Our starting design was a nanobody against the molybdopterin synthase sulfur carrier subunit of Haemophilus influenzae. Nothing was tested at the bench; every structure and every effect on binding came from a model.

Target sequence: MLNVLFFAQTRELIGVDAIQLEDDFATAEAVREHLAQKGDKWALALEKGKLLVAINQTLMPLESAVKNGDEIAFFPPVTGG

Starting design: QVQLQESGGGLVQAGGSLRLSCTTSGRTSSIGEISWFRQAPGEEREFVGAILTDLGIRYYADSVKGRFTISRDNAKNTFYLQMNSLKTEDTAVYYCAASDGWPVDDDPRDYDYWGQGTQVTVSS

Here is the predicted structure of the unmutated complex.
């Protein structure tokens, strides 16, 4: 089971803070791709480009491996000025 | 409106450890990211690592991964850089810097507030 969190504009577009996924996924990219297929708002919120991912509170490439029990957060960068 | 002050620098032998502190004051609730940079004489400032404050998400330069860790105190006004397995090439002035957003990059120009620095010297 994976705990998937969303922050900032990603959370606002999707409309939820968090979900749980029971399926097995090899990478954070596989999770992103799976979730992006849920509908147009998901595809927009999780579009590649500037999207960032953290695995267990460490910023990681999308291709990073994930395992059962991981916390995965998706979010965009936010400029300060 | 945000002030940063580094402390904890000093002289340490190679292989040793040192913990730096970055104390924040002023309008600290607006800070989205705290980063550490370092600068050796004659060199440009080099990114060391950062923490996205309330999210708790961290990232580090390749040169320090596995050796340096960033953390935040319970009062949320002090950030630490724990430096382990120090090498002579870690010798530098260490700065903390802050941004109102979280730019999530290694460019010093994206950070609006800077401390005055603390010297770390690693002897062989």
């Amino acid at each position: 089971m994976l705990n998937v969190l969303f922050f900032a504009q990603t959370r606002e577009l999707i409309g939820v803070d968090a979900i749980q996924l029971e399926d097995d996924f090899a990478t954070a990219e596989a999770v992103r791709e799976h979730l992006a297929q849920k509908g147009d708002k998901w595809a927009l919120a999780l579009e590649k480009g500037k999207l960032l991912v953290a695995i267990n509170q460490t910023l990681m490439p999308l291709e990073s491996a994930v395992k059962n029990g991981d916390e995965i957060a998706f979010f965009p960068p936010v400029t300060g000025g | 409106q945000v002030q940063l002050q580094e402390s904890g620098g000093g002289l340490v032998q190679a292989g040793g450890s040192l913990r730096l502190s970055c104390t924040t004051s002023g309008r600290t609730s607006s800070i989205g990211e705290i980063s550490w940079f370092r600068q050796a004489p004659g060199e440009e400032r080099e990114f060391v690592g950062a923490i996205l404050t309330d999210l708790g998400i961290r990232y580090y330069a390749d040169s320090v991964k596995g050796r340096f860790t960033i953390s935040r105190d319970n009062a949320k006004n002090t950030f630490y850089l724990q430096m382990n397995s120090l090498k002579t090439e870690d010798t530098a002035v260490y700065y903390c810097a802050a941004s109102d957003g979280w730019p999530v990059d290694d460019d010093p120009r994206d950070y609006d507030y800077w401390g005055q620095g603390t010297q770390v010297t690693v002897s062989s």

With residues numbered sequentially along each chain, not by an antibody scheme, the nanobody held on through two loops. In CDR2, Leu52, Leu55, Ile57 and Tyr59 covered a largely hydrophobic patch around the target's Phe7, Ala54, Leu59 and Phe75, while Arg58 formed backbone hydrogen bonds with the target's Gln57 and Leu59.

In CDR3, Trp102 lay against Pro77 and Val78 of the target's C-terminal tail, hydrogen-bonding to the backbone of Pro76 and Val78. The binder's Asp100 met the target's Gly80, and its Val104 rested on the target's Leu52 and Leu59.

## Trial 1: position 58

Threonine in place of the binder's Arg58 was a predicted loss against the starting design. The backbone bonds to the target's Gln57 and Leu59 survived, but the binder's Val104 slipped off Leu59. That may have contributed, though the local contacts offered no explanation.

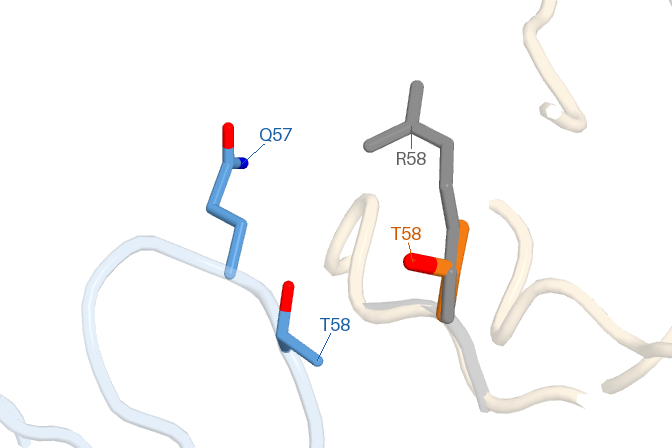
Threonine (orange) in place of Arg58 (gray), with the target's Gln57 and Thr58 (blue). The close-ups each come from a single predicted structure, whose polar contacts are dashed; some don't hold up in repeat predictions, and the text doesn't count them.

## Trial 2: positions 59 and 101

Lysine in place of Tyr59, with threonine in place of Gly101, scored below the running best. The model could no longer place the binder reliably. Tyrosine had covered the target's Leu59, and glycine had skimmed the tail from Val78 to Gly80. A charge beside leucine or crowding at the tail could have been responsible.

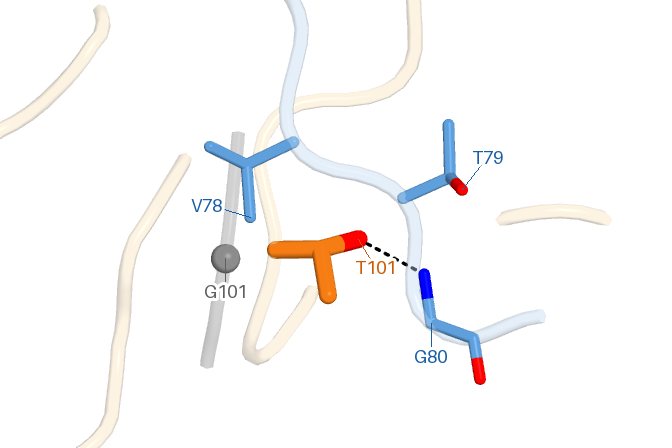
Threonine in place of Gly101, with the target's Val78, Thr79 and Gly80.

## Trial 3: positions 58 and 101

Leucine in place of Arg58 and serine in place of Gly101 were together expected to hurt. The binding geometry became uncertain, leaving the backbone pairing at 58 unreadable. Perhaps CDR3 needed glycine's flexibility beside the tail, but the two mutations could not be separated.

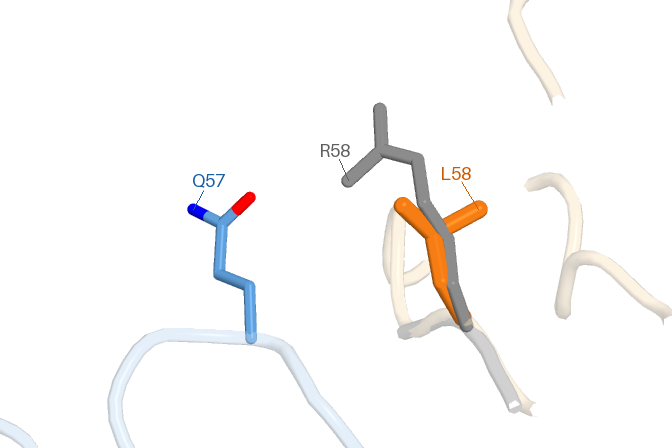
Leucine in place of Arg58, with the target's Gln57.

## Trial 4: positions 58, 102 and 109

Next came valine in place of Arg58, tyrosine in place of Trp102 and glycine in place of Arg109, a combination predicted to be deleterious. Valine kept the backbone bonds and touched the target's Thr58. Tyrosine preserved tryptophan's contacts and reached the target's Phe75, as did the binder's Leu55. Position 109 had no stable contact before or after, so the interface did not explain the loss.

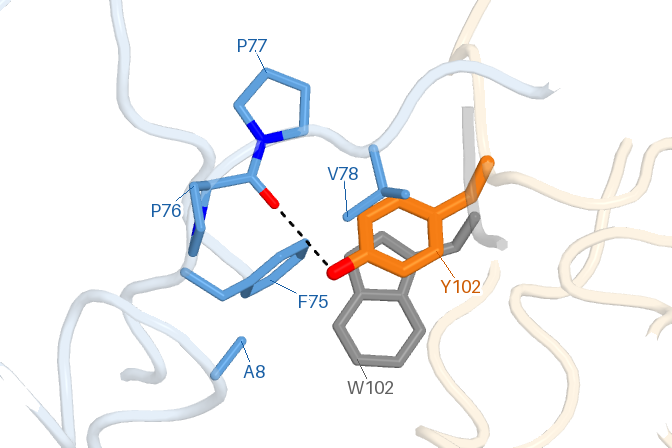
Tyrosine in place of Trp102, with the target's Ala8 and Phe75 through Val78.

## Trial 5: positions 29 and 102

With aspartate in place of Ser29 and tyrosine in place of Trp102, the design was expected to be a weaker binder. Neither residue at 29 engaged the target steadily. Tyrosine held the target's Pro77 and Val78 but lacked the hydrogen bond to Pro76, and the binder's Val104 left the target's Leu59. Those losses or the added negative charge might have mattered.

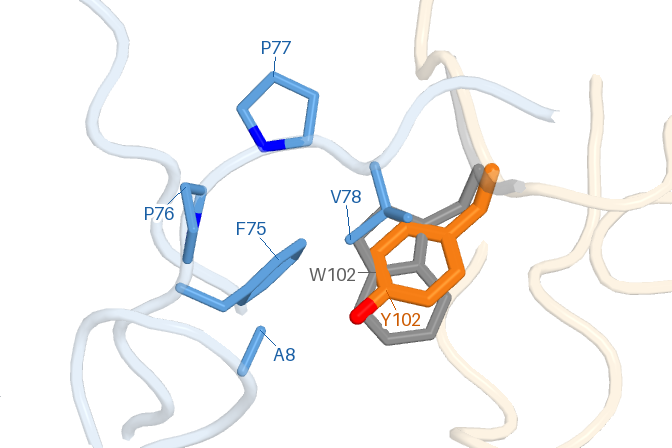
Tyrosine in place of Trp102, shown with the target's Pro76, Pro77 and Val78.

## Trial 6: positions 58 and 102

Valine in place of Arg58 plus tyrosine in place of Trp102 was predicted to be neutral, and was not kept. Valine maintained the backbone pairing, tyrosine traded the bond to the target's Pro76 for contact with Phe75, and the binder's Val104 again lost the target's Leu59. Trial 4 differed only by glycine at 109, which implicated that mutation in the earlier loss, possibly through a looser CDR3.

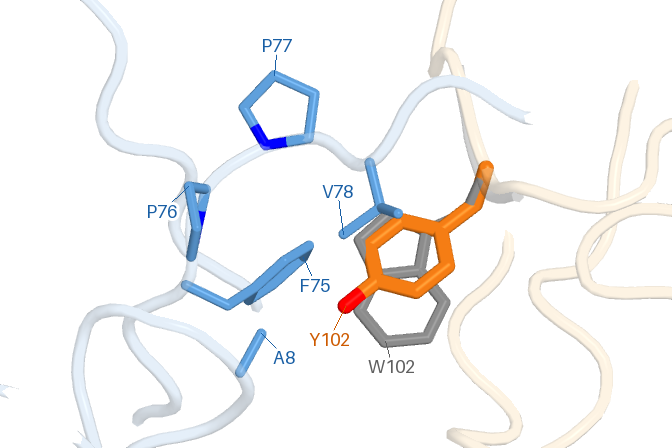
Tyrosine in place of Trp102, alongside the target's Phe75 through Val78.

## Trial 7: positions 99 and 102

Glutamine in place of Ser99 and valine in place of Trp102 brought a large predicted loss. No dependable arrangement of the complex emerged. Valine was probably too small to replace an aromatic ring against the target's Pro77 and Val78, although glutamine, where serine had just grazed the target's Gly80, could have shared the blame.

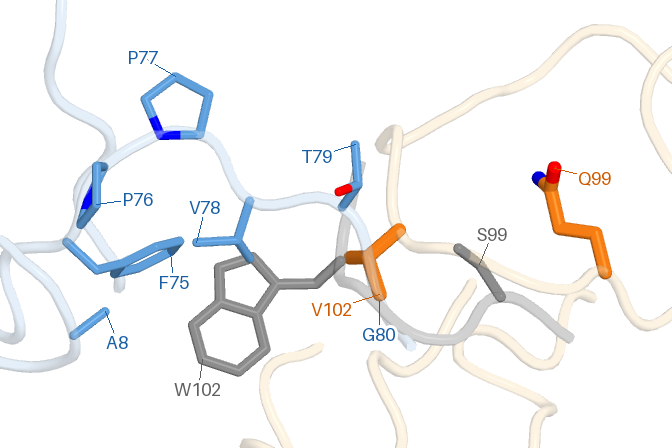
Valine in place of Trp102 and glutamine in place of Ser99, with the target's Phe75 through Gly80.

## Trial 8: positions 99 and 102

Alanine in place of Ser99 and tyrosine in place of Trp102 brought a predicted gain, and this design became the running best. Alanine made no lasting contact, but neighbouring Asp100 gained a backbone hydrogen bond with the target's Gly80. Tyrosine gave up the bond to the target's Pro76, kept Pro77 and Val78, and added Phe75. Since earlier tyrosine designs had not improved, alanine may have helped the loop settle along the tail.

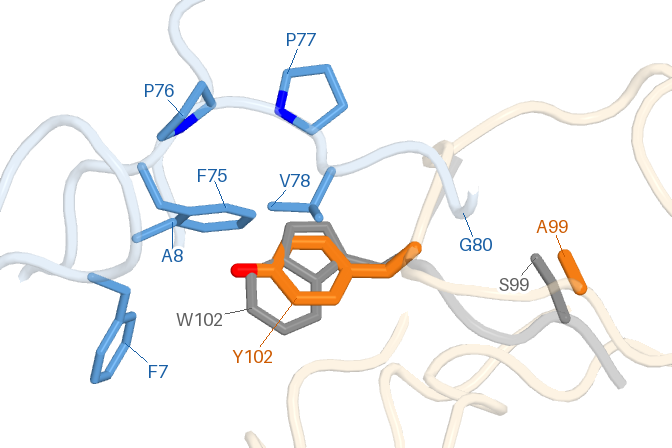
Tyrosine in place of Trp102 and alanine in place of Ser99, with the target's Phe75, Pro77, Val78 and Gly80.

## Trial 9: positions 55, 100 and 103

Isoleucine in place of Leu55, threonine in place of Asp100 and phenylalanine in place of Pro103 scored far below the new running best. Isoleucine touched the target's Phe75 as well as Phe7, and phenylalanine pressed on Val78, which proline had only brushed. Hydrogen bonds to the target's Gln57 and Pro76 also appeared. However, position 100 let go of the target's Gly80, and the binder's Tyr102 lost its backbone bond to Val78. Pairing with the tail seemed to matter more than the added contacts.

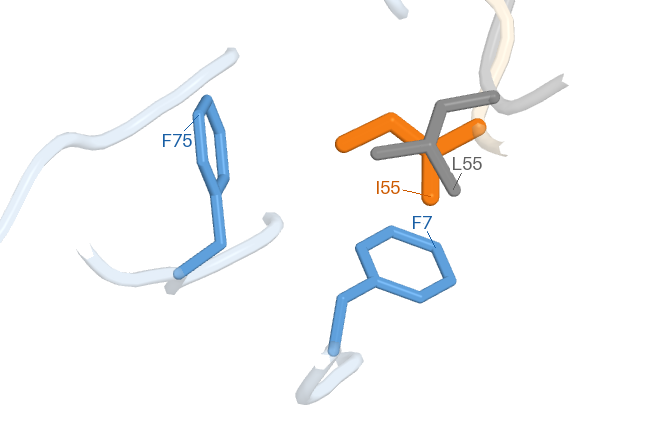
Isoleucine in place of Leu55, with the target's Phe7 and Phe75.

## Trial 10: positions 58 and 99

Valine in place of Arg58, with methionine in place of Ala99, scored about level with the running best, which stood. Valine added the target's Thr58 to its backbone contacts, the binder's Leu55 reached the target's Phe75, and position 99 still had no steady partner. Extra packing did not translate into a predicted gain.

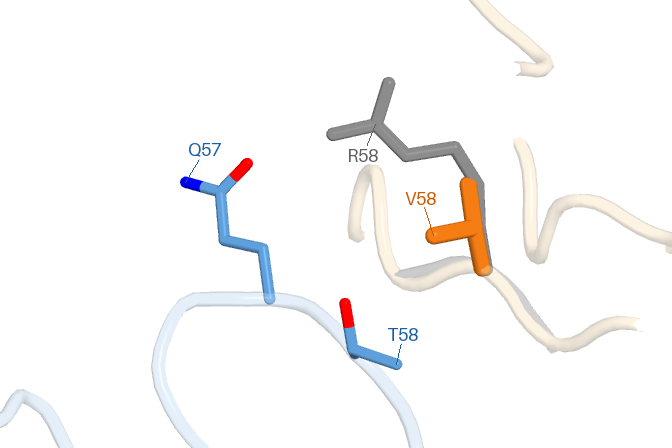
Valine in place of Arg58, with the target's Gln57 and Thr58.

## Trial 11: positions 52 and 103

Aspartate in place of the binder's Leu52 and tyrosine in place of Pro103 were predicted to be strongly deleterious. The binder's position became doubtful. Leucine had lain against the target's Phe75, where burying a carboxylate would probably be costly. Removing proline, which had lightly touched the target's Pro77 and Val78, could also have unsettled CDR3.

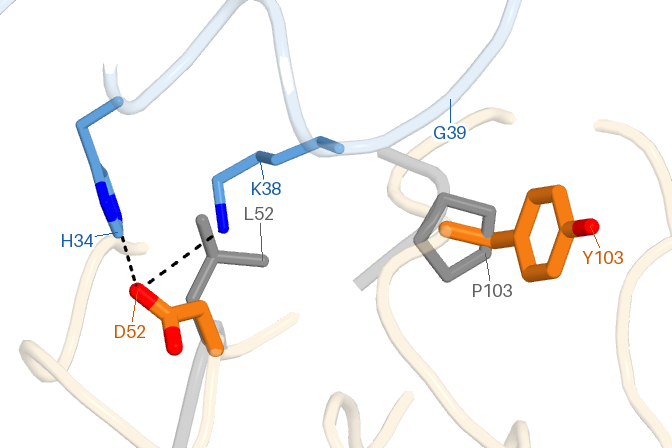
Aspartate in place of Leu52 and tyrosine in place of Pro103, with the old binder overlaid on the new pose beside the target's His34, Lys38 and Gly39.

## Trial 12: positions 58, 105 and 110

Valine in place of Arg58, threonine in place of Asp105 and glutamate in place of Asp110 produced a large predicted gain, and all three were carried forward. Valine kept the backbone pairing and met the target's Thr58, while the binder's Leu55 gained a backbone hydrogen bond to the target's Gln57. Positions 105 and 110 had no persistent contacts before or after. Because valine had appeared in neutral designs, these two may have acted through loop shape or charge, but neither was isolated.

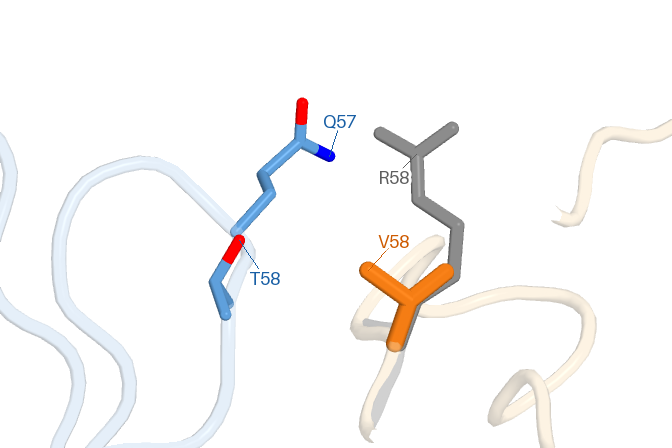
Valine in place of Arg58, beside the target's Gln57 and Thr58.

## Trial 13: position 34

Valine in place of Ile34 was predicted to be neutral and was left behind. This CDR1 position had no steady target contact with either side chain. Elsewhere, the binder's Asp100 settled against the target's Gly80 and its Val104 lost the target's Pro77, apparently with little net effect.

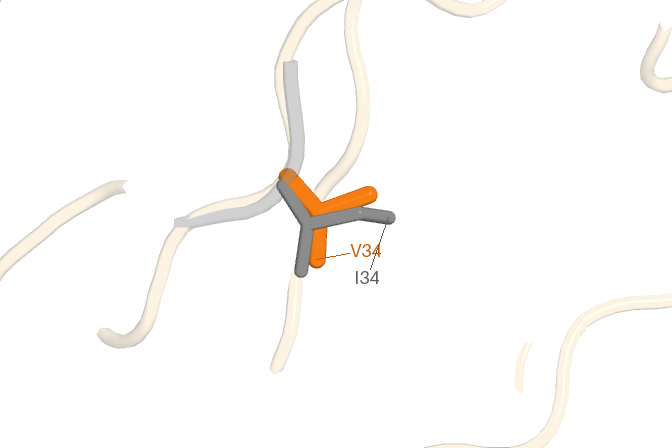
Valine in place of Ile34, with no target residue near enough to draw.

## Trial 14: positions 57 and 101

A design with serine in place of Ile57 and leucine in place of Gly101 was expected to be a much weaker binder. The model found no convincing fit. Isoleucine had bridged the target's Ala54, Gln57, Leu59 and Phe75, a surface that small, polar serine would probably cover poorly. Leucine may also have crowded the tail where glycine had barely met it.

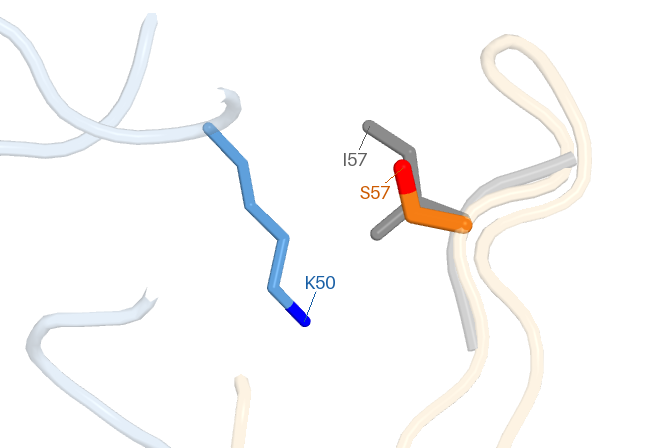
Serine in place of Ile57, with the old binder overlaid on the new pose beside the target's Lys50.

## Trial 15: position 99

Methionine in place of Ala99 was expected to help slightly, and joined the running best. Neither residue held the target, so the effect was presumably indirect. The binder's Leu55 and Asp100 gained packing against the target's Phe75 and Gly80, but lost their hydrogen bonds to Gln57 and Gly80, respectively. Its Val104 also left the target's Pro77. This mixed exchange gave no clear reason for the small advantage.

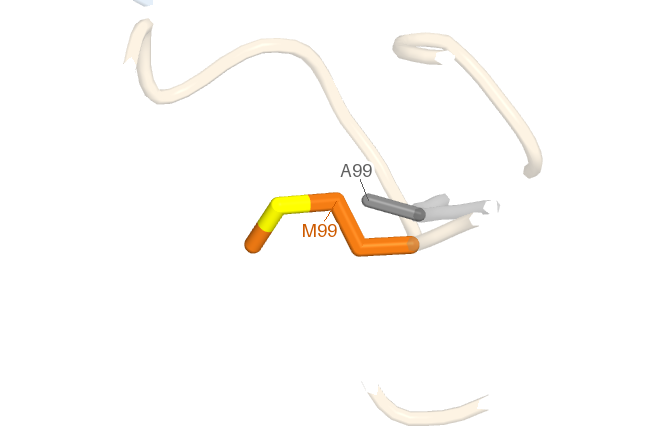
Methionine in place of Ala99, with no target residue close enough to show.

## Trial 16: positions 55 and 102

Phenylalanine in place of Leu55 and tryptophan in place of Tyr102 scored far below the running best. Phenylalanine kept the target's Phe7 and Phe75, while tryptophan added Ala8 and the Pro76 bond. The binder's Pro103 reached the target's Thr79, and its Val104 moved from the target's Leu52 to Leu59. Two larger rings around Phe75 may have strained the fit, though the contacts alone did not explain so large a loss.

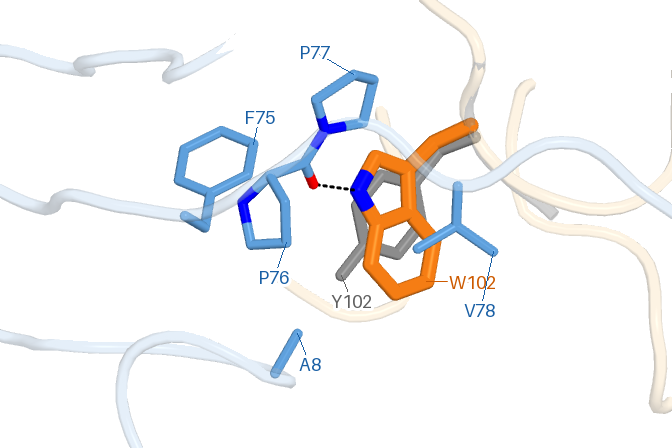
Tryptophan in place of Tyr102, with the target's Ala8 and Phe75 through Val78.

## What the predictions favored

The overall best came from trial 15 and scored far above the start. It carried Val58, Met99, Tyr102, Thr105 and Glu110.

Final design: QVQLQESGGGLVQAGGSLRLSCTTSGRTSSIGEISWFRQAPGEEREFVGAILTDLGIVYYADSVKGRFTISRDNAKNTFYLQMNSLKTEDTAVYYCAAMDGYPVTDDPREYDYWGQGTQVTVSS

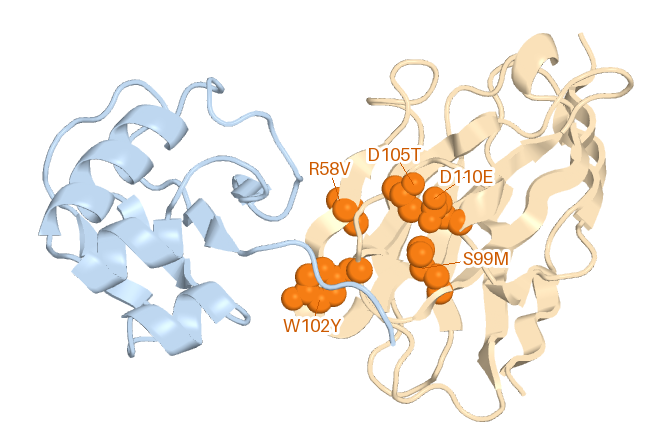
The final complex, with the target pale blue, the binder pale orange and side chains that differ from the start as orange spheres.

The predictions favored a hydrophobic CDR2 over the target's Phe7, Leu59 and Phe75, with aliphatic side chains at binder positions 52, 55 and 57 and tyrosine at 59. Position 58 paired through its backbone and accommodated arginine or valine better than threonine.

Along the target's tail, they favored an aromatic residue at binder position 102, tyrosine in the best design, with its backbone bonded to the target's Val78. Around it, the binder retained Asp100, Gly101, Pro103 and hydrophobic Val104. Every predicted gain included a CDR3 mutation without steady target contact, at 99 or at 105 and 110.

The predictions argued against polar replacements on the hydrophobic patch, a small residue at 102, larger rings at 55 and 102 together, glycine at 109, and replacing Gly101 or Pro103. Most of these warnings came from combined mutations, so they applied less certainly to any one residue.